# An antibody Fv against a Bacillus DUF2513 protein, side chain by side chain

The surface this antibody covers on its target, a DUF2513 domain-containing protein from Bacillus, is mostly helical. Glutamates lie among hydrophobic side chains, and the last helix runs into a short, nonpolar C-terminal tail.

Target sequence: MKLNRDCMRDVLLTVEEEVGFKDRVSIQTLHTFSRLKEYKLVDIFYCVEKLTEAGFIKGITYKGGADVSELTFEGHEFIESIRDDDVWNKTKNELGKVGGATLPIIVELATSFLKTKLGLPV

Starting Fv: VH: QVQLVQSGAEVKKPGSSVKVSCKASGGYSYADSISWVRQAPGQGLEYLGWIFPQIGGTKYNEKFKGRVTITADKSTSTAYMELSSLRSEDTAVYYCARLTLIFFKGRPYRAYWGQGTMVTVSS VL: DVVMTQSPLSLPVTLGQPASISCRSSQSLVRRNGNNYLYWFQQRPGQSPRRLIYKASNRDSGVPDRFSGSGSGTDFTLKISRVEAEDVGVYYCMQGIKAPLTFGQGTKLEIK

Predicted complex (target, then binder):
Amino acid sequence: MKLNRDCMRDVLLTVEEEVGFKDRVSIQTLHTFSRLKEYKLVDIFYCVEKLTEAGFIKGITYKGGADVSELTFEGHEFIESIRDDDVWNKTKNELGKVGGATLPIIVELATSFLKTKLGLPV
Amino acid sequence: QVQLVQSGAEVKKPGSSVKVSCKASGGYSYADSISWVRQAPGQGLEYLGWIFPQIGGTKYNEKFKGRVTITADKSTSTAYMELSSLRSEDTAVYYCARLTLIFFKGRPYRAYWGQGTMVTVSS
Amino acid sequence: DVVMTQSPLSLPVTLGQPASISCRSSQSLVRRNGNNYLYWFQQRPGQSPRRLIYKASNRDSGVPDRFSGSGSGTDFTLKISRVEAEDVGVYYCMQGIKAPLTFGQGTKLEIK
Repeated sequence: MKLNRDCMRDVLLTVEEEVGFKDRVSIQTLHTFSRLKEYKLVDIFYCVEKLTEAGFIKGITYKGGADVSELTFEGHEFIESIRDDDVWNKTKNELGKVGGATLPIIVELATSFLKTKLGLPV
Repeated sequence: QVQLVQSGAEVKKPGSSVKVSCKASGGYSYADSISWVRQAPGQGLEYLGWIFPQIGGTKYNEKFKGRVTITADKSTSTAYMELSSLRSEDTAVYYCARLTLIFFKGRPYRAYWGQGTMVTVSS
Repeated sequence: DVVMTQSPLSLPVTLGQPASISCRSSQSLVRRNGNNYLYWFQQRPGQSPRRLIYKASNRDSGVPDRFSGSGSGTDFTLKISRVEAEDVGVYYCMQGIKAPLTFGQGTKLEIK
């Protein structure tokens, strides 16, 4: 199953905006929020699994669903790169050239574009 | 293991230029930046500038802007730092380093440093 | 430019005793995400620098647990709980929040 990159971005933004400190939110509840309501639930679920595996959100997967709590420190850093529309659009354009949309490649490209924009290689 | 391998030591006259190479033995990832840092004998570390070879981004420390040029060749995975109008105070060890901090699965990508290139500027 | 000030600049230590190095920045190194963009490097005699600590308090891969970093904002500390002979060298802090990247002056750790 392919990662829906816009859905991935919108999951991160929704978790930041809508999930409070020490809250826990199901993917069904995430699906009701404005950024996510037009995606299929299966795409949201897949994005949550991959973002949890990557260490950007705290999530728990169970039969029939997943729950999400907060962004991790690493998640807060990554969201800064993909929140910027210019960085995000450059990232998506470059992904079209490389023929893949895996999360590691997305993270690498988005980070590189943001760091270039900021003038900071670290 | 990825390694950064630099060109050999150089002795240069004042007013000339030097170009130091830095080869990444495992190639470049999309996140790789190559930073250039120098160290005069008995002194601390001084940052020159950087390049992101895969996307072409670069930036120089304003102290050196106009004398420093940083480039990369993706096909050979080699970055270059050229310093022009050399002076005796440019005598230093020049390092390249991959300092980009990226996290995936809760772990940072590693930092790597080249072995250093001694550049000596003398009449 | 962000000025990084280390103390002490020279640190003689008895083997097996603790060591502590201070780093102060002229500007806050914390961003809204809560991360402190402060890094520690070790340079052993005749060697290239090596990253020890990233984001103020996180040990890099392969760094012994006797090294720890702490601090926030403008004040940071590197601690070595029990100094070993291999710890001899110069220690640098570096800020990664604002271009150009800048280092502290270095702290030379020596065995008494």

All structures and outcomes here come from computational prediction, so real binding may differ. Binder residues are marked HC (heavy chain) or LC (light chain), and numbering is sequential along each chain, not by an antibody scheme. Each trial is compared with the parent sequence, meaning the best design up to that point.

## The tail and the helix leading into it

Trial 1 makes the change HC W50I, and predicted affinity decreases sharply. In the parent sequence, HC Trp50 in CDR-H2 lies against the target's Thr116, Gly119 and Pro121 and hydrogen-bonds to the Gly119 backbone. With isoleucine, the model cannot place the antibody reliably. The tail probably needs the broad ring, its hydrogen bond donor or both, and isoleucine offers neither.

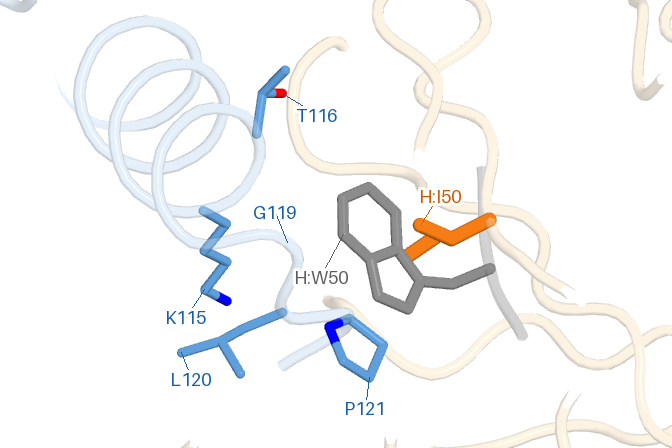
HC W50I beside target Thr116, Gly119 and Pro121, with the old side chain in gray, the new one in orange and target residues in blue. Dashes in these pictures mark polar contacts in a single prediction; a bond that most other predictions lack is treated as absent in the text.

In trial 2, HC A31H is predicted to be very harmful. HC Ala31 in CDR-H1 rests against target Glu108. Histidine might seem a reasonable partner for a glutamate, but this variant yields no dependable binding arrangement. Its ring may simply be too large to sit so close to the helix.

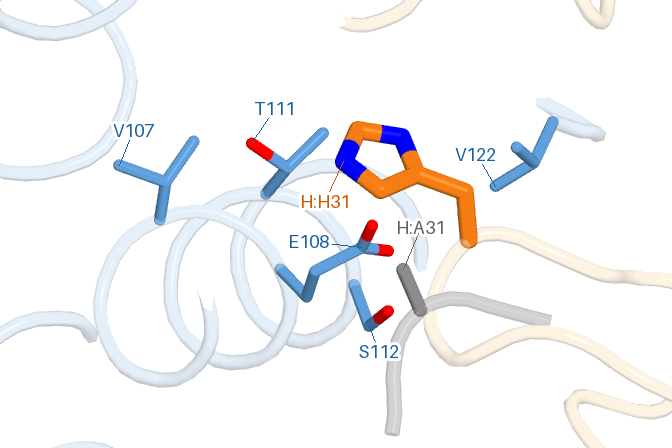
HC A31H with target Val107, Glu108, Thr111 and Ser112.

Trial 3 introduces LC G96F, and computed binding goes down steeply. LC Gly96 in CDR-L3 only grazes target Leu120 and Val122, which could suggest a gap to fill. The phenylalanine complex is too uncertain to interpret, but the position may have little room or depend on glycine's backbone freedom. The starting design remains the parent sequence.

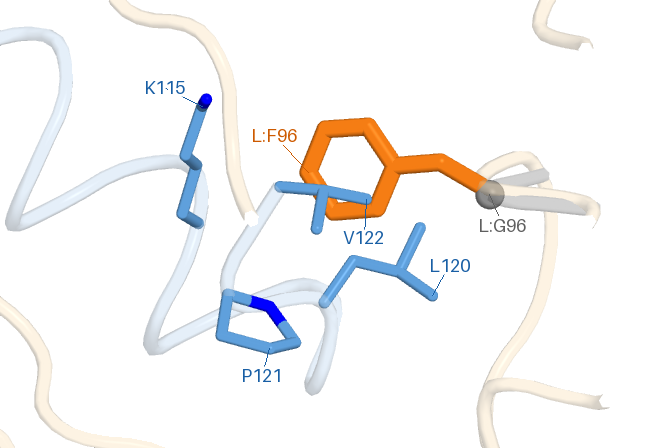
LC G96F, overlaid on the parent sequence's pose, near target Leu120, Pro121 and Val122.

## Pro121, Val122 and the Glu77 helix

Trial 4 combines HC L99W with LC N35I, and predicted affinity increases. In CDR-H3, HC Leu99 hardly reaches target Pro121 and Val122, whereas tryptophan presses against Val122. In CDR-L1, LC Asn35 skims target Phe73 and Glu77, whereas isoleucine settles onto both. Elsewhere, HC Ser33 and HC Trp50 gain packing on the tail, while HC Lys105 loses a backbone hydrogen bond to target Ala54, among other shifts.

Both changes plausibly bury more nonpolar surface, but this trial cannot divide the credit. They enter the parent sequence together.

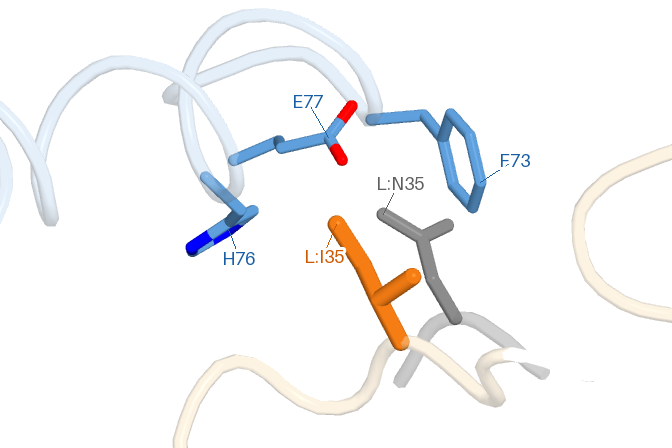
LC N35I with target Phe73, His76 and Glu77.

With HC F52Y in trial 5, predicted affinity is about the same. Either ring at this CDR-H2 position contacts target Ser112, Lys115 and Pro121, and tyrosine adds a hydrogen bond to the target's Leu120 backbone. That bond may only repay the cost of removing a hydroxyl from water. Phenylalanine stays.

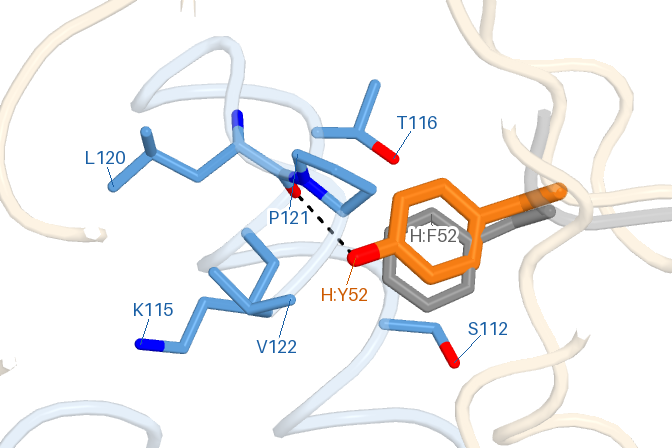
HC F52Y among target Ser112, Lys115, Leu120 and Pro121.

Trial 6 tests HC S35D, and the predicted effect is strongly negative. HC Ser35 in CDR-H1 makes only glancing contact with target Pro121. Aspartate forms a salt bridge to target Lys115, but the recently gained tail packing by HC Ser33 and HC Trp50 disappears, as does a hydrogen bond from LC Tyr37 to target Glu77. A charge beside the nonpolar tail probably costs more than the salt bridge returns, and the change is dropped.

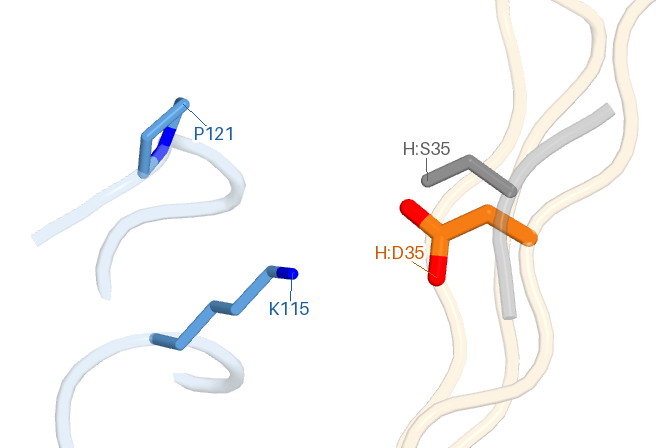
HC S35D with target Lys115 and Pro121.

Predicted affinity is much lower with LC G96Y, the change in trial 7. Tyrosine packs against target Val122, which glycine only brushes, but HC Leu101 loses contact with target Lys115 and Pro121, and HC Ile102 with target Val107. Taken with the phenylalanine result, this suggests that a large ring here crowds the interface, perhaps by displacing CDR-H3. Glycine is retained.

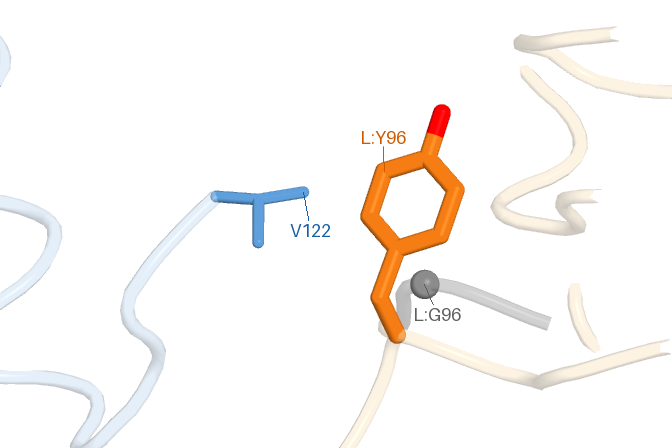
LC G96Y next to target Val122.

## The Glu80 edge and the last helix

In trial 8, LC R32S is predicted to be helpful. LC Arg32 in CDR-L1 forms a salt bridge with target Glu80, but also lies against target Arg83, bringing like charges together. Serine keeps only a faint touch on Glu80, and the backbone hydrogen bond between HC Lys105 and target Ala54 returns. Relief from repulsion may outweigh the lost salt bridge. Serine joins the parent sequence.

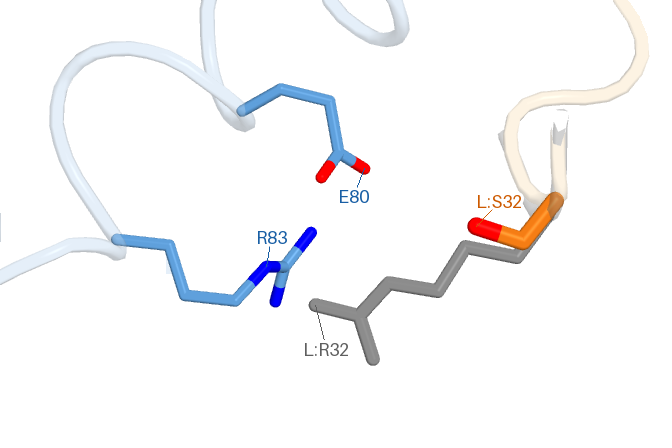
LC R32S with target Glu80 and Arg83.

Trial 9 brings HC G57P, and computed binding goes up. Glycine at this CDR-H2 position scarcely meets target Thr116, while the proline ring rests on it, taking over a contact from HC Trp50. HC Arg107 also reaches target Pro104, and LC Arg31 reaches target Leu118. Proline may both add contact surface and stiffen the loop in a suitable shape. It is carried forward.

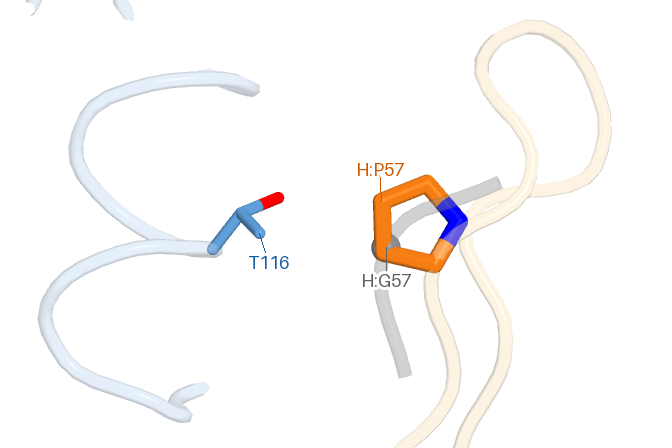
HC G57P beside target Thr116.

Trial 10 pairs HC Y30D with HC F104I, and predicted affinity decreases greatly. In the parent sequence, HC Tyr30 in CDR-H1 covers target Ile105, Glu108 and Leu109, while HC Phe104 in CDR-H3 covers target Pro104, Val107 and Glu108. The variant has no trustworthy docked structure. Aspartate could be repelled by Glu108, and isoleucine could cover too little of the helix, but neither can be blamed alone. Neither is kept.

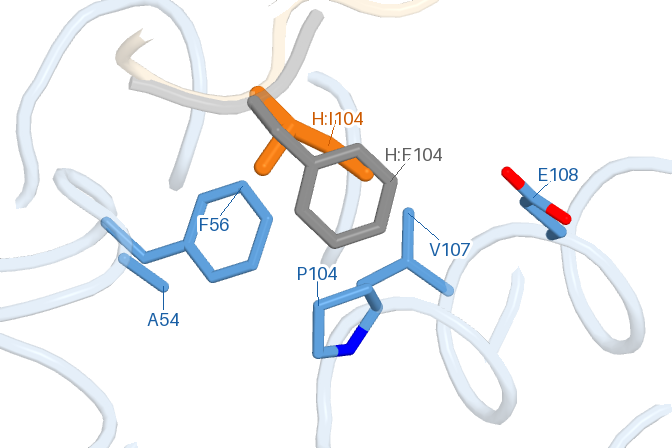
HC F104I with target Phe56, Pro104, Val107 and Glu108.

## CDR-L1 and the heavy chain's aromatic contacts

The predicted effect of LC R31I, in trial 11, is strongly negative. LC Arg31 in CDR-L1 leans on target Leu118, whereas isoleucine finds no consistent contact. HC Trp50 also lets go of target Leu120, and HC Phe52 of target Thr116, although other contacts form. Isoleucine suits a leucine chemically, but it may be too short or may alter the loop. Arginine stays.

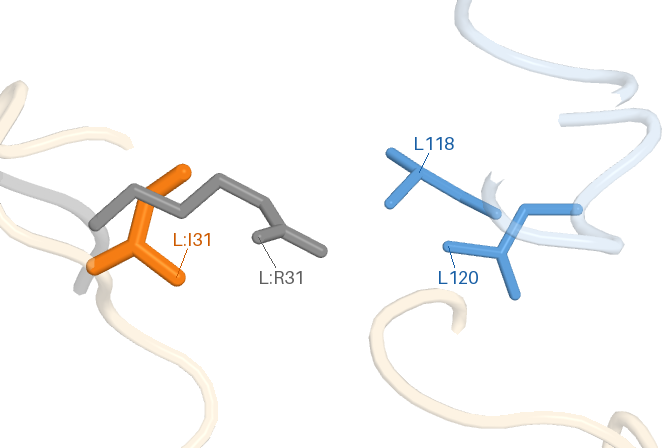
LC R31I near target Leu118 and Leu120.

Trial 12 makes the change LC Y37L, and predicted affinity is lower. LC Tyr37 in CDR-L1 hydrogen-bonds to target Glu77. Leucine has no polar group to do so and makes no lasting contact with the target, while HC Ile102 slips off target Phe78. Tyrosine's reach and hydroxyl probably both matter, and it remains in place.

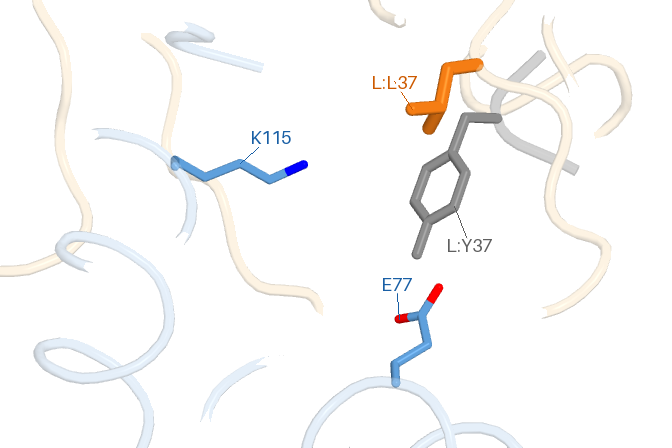
LC Y37L with target Glu77 and Lys115.

In trial 13, HC W99L restores the starting residue, and computed binding goes down by a wide margin. Leucine still contacts target Val122, as tryptophan does, but the bond from LC Tyr37 to target Glu77 is lost. The larger ring may therefore support neighboring binder residues as well as touching the tail. This shows that HC Trp99 matters in the current parent sequence, which keeps it, though the separate value of LC Ile35 remains unknown.

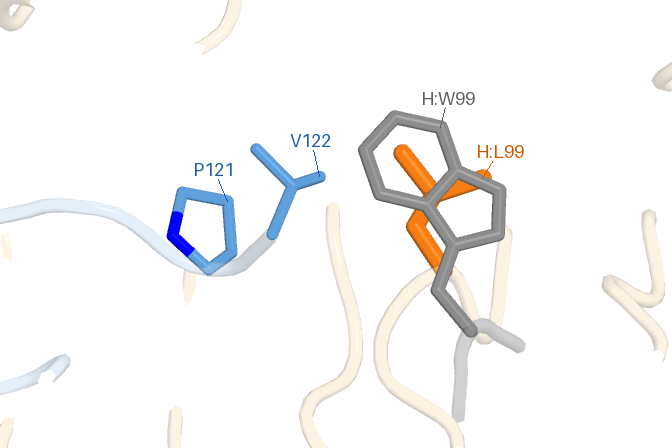
HC W99L beside target Pro121 and Val122.

Trial 14, LC R31T, is predicted to be very harmful. Threonine gives up arginine's contact with target Leu118 and finds no stable replacement. HC Phe52, Ile102 and Phe103 lose packing on target Thr116, Phe78 and Glu74, respectively. Threonine and isoleucine are both short and branched near the backbone, so that shape may fit poorly whether polar or not. The parent sequence is unchanged.

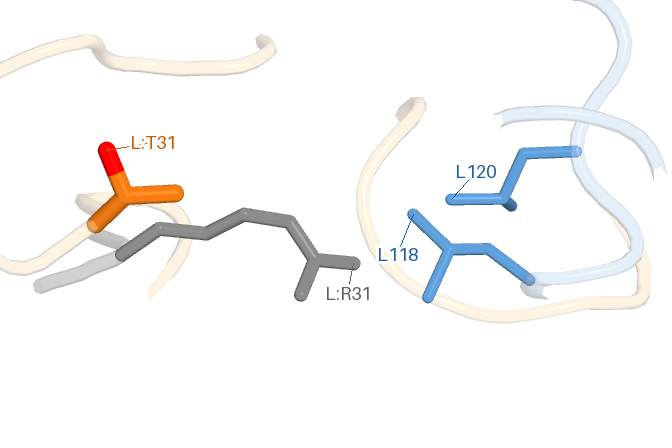
LC R31T with target Leu118 and Leu120.

HC F52I, in trial 15, is predicted to be harmless but brings no gain. Phenylalanine spans target Ser112, Lys115, Thr116 and Pro121, while isoleucine holds only Ser112. HC Trp50 regains target Thr116, which may compensate, though it loses its hydrogen bond to target Gly119. Given the tyrosine result too, this position seems tolerant of different bulky, largely nonpolar side chains. Phenylalanine is retained.

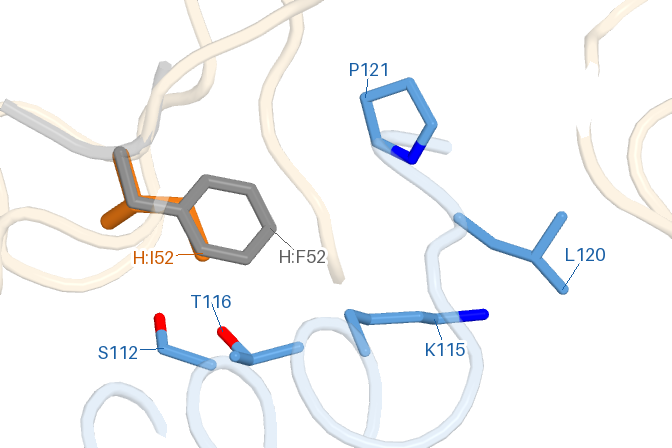
HC F52I among target Ser112, Lys115, Thr116 and Pro121.

Trial 16 tests LC R31K, and predicted affinity decreases. Lysine only brushes target Leu118, where arginine makes full contact, and LC Asn33 loses its packing on target Glu80. The penalty is smaller than with isoleucine or threonine, suggesting that length and positive charge supply part of what arginine provides. The change is not adopted.

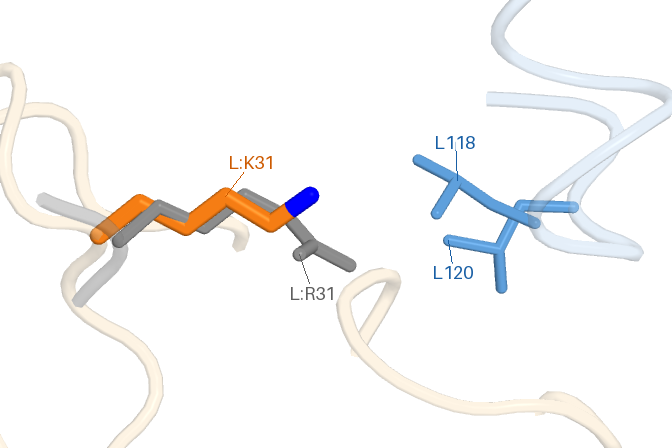
LC R31K near target Leu118 and Leu120.

With HC F103K in trial 17, predicted affinity is higher. HC Phe103 in CDR-H3 lies against target Glu74, while lysine only lightly touches Glu74 and target Phe56. The contacts do not explain the gain, though lysine may suit this acidic neighborhood better than a nonpolar ring. LC Arg31 also loses its contact with target Leu118, so that contact alone is unlikely to account for arginine's value. HC Lys103 is kept.

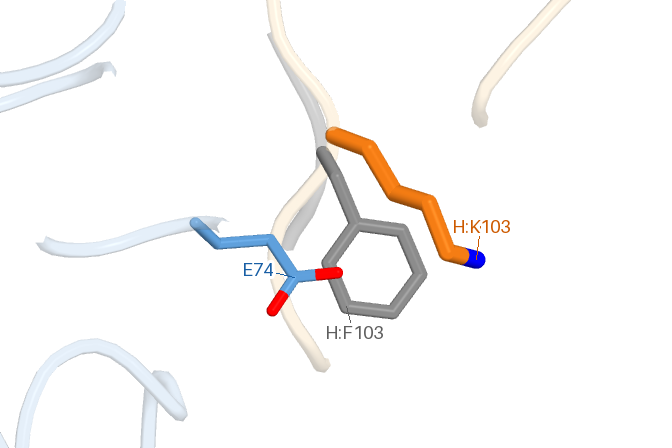
HC F103K beside target Glu74.

## The whole interface

The best design of the series carries HC G57P, L99W and F103K together with LC R32S and N35I. Its predicted affinity is much higher than that of the starting Fv, and its interface is modelled with confidence.

Final Fv: VH: QVQLVQSGAEVKKPGSSVKVSCKASGGYSYADSISWVRQAPGQGLEYLGWIFPQIGPTKYNEKFKGRVTITADKSTSTAYMELSSLRSEDTAVYYCARWTLIKFKGRPYRAYWGQGTMVTVSS VL: DVVMTQSPLSLPVTLGQPASISCRSSQSLVRSNGINYLYWFQQRPGQSPRRLIYKASNRDSGVPDRFSGSGSGTDFTLKISRVEAEDVGVYYCMQGIKAPLTFGQGTKLEIK

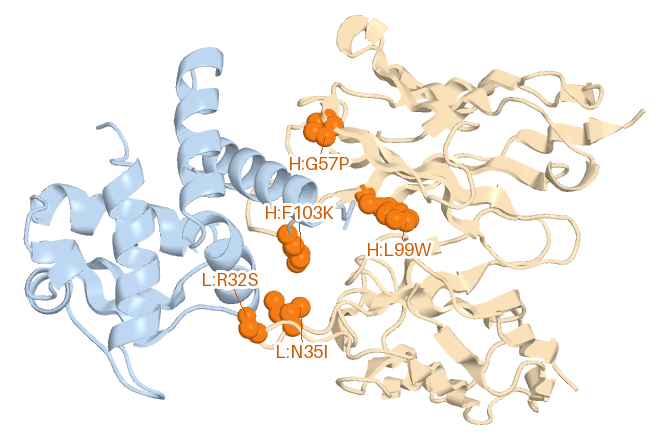
The final complex, with the target in pale blue, the binder in pale orange and side chains that differ from the start as orange spheres.

The predictions favor a binder that encloses the target's tail, with tryptophan at HC positions 50 and 99, a small uncharged residue at HC 35 and glycine at LC 96. Along the last helix, they favor alanine at HC 31 and proline at HC 57, while HC 52 accepts phenylalanine, tyrosine or isoleucine. HC Leu101 and Ile102 add broad hydrophobic contact, though neither is varied. HC Tyr30 and Phe104, tested only together, are best left aromatic.

In CDR-L1, the preferred residues are arginine at LC 31, serine at LC 32 and a tyrosine at LC 37 that can hydrogen-bond to target Glu77. Near target Glu74, lysine is favored over phenylalanine at HC 103.

The predictions argue against rings at HC 31 or LC 96, a negative charge at HC 35, short branched side chains at LC 31 and a positive charge beside target Arg83. On this surface, an added salt bridge or hydrogen bond does not by itself raise predicted affinity, so each is best judged alongside the packing and charges around it.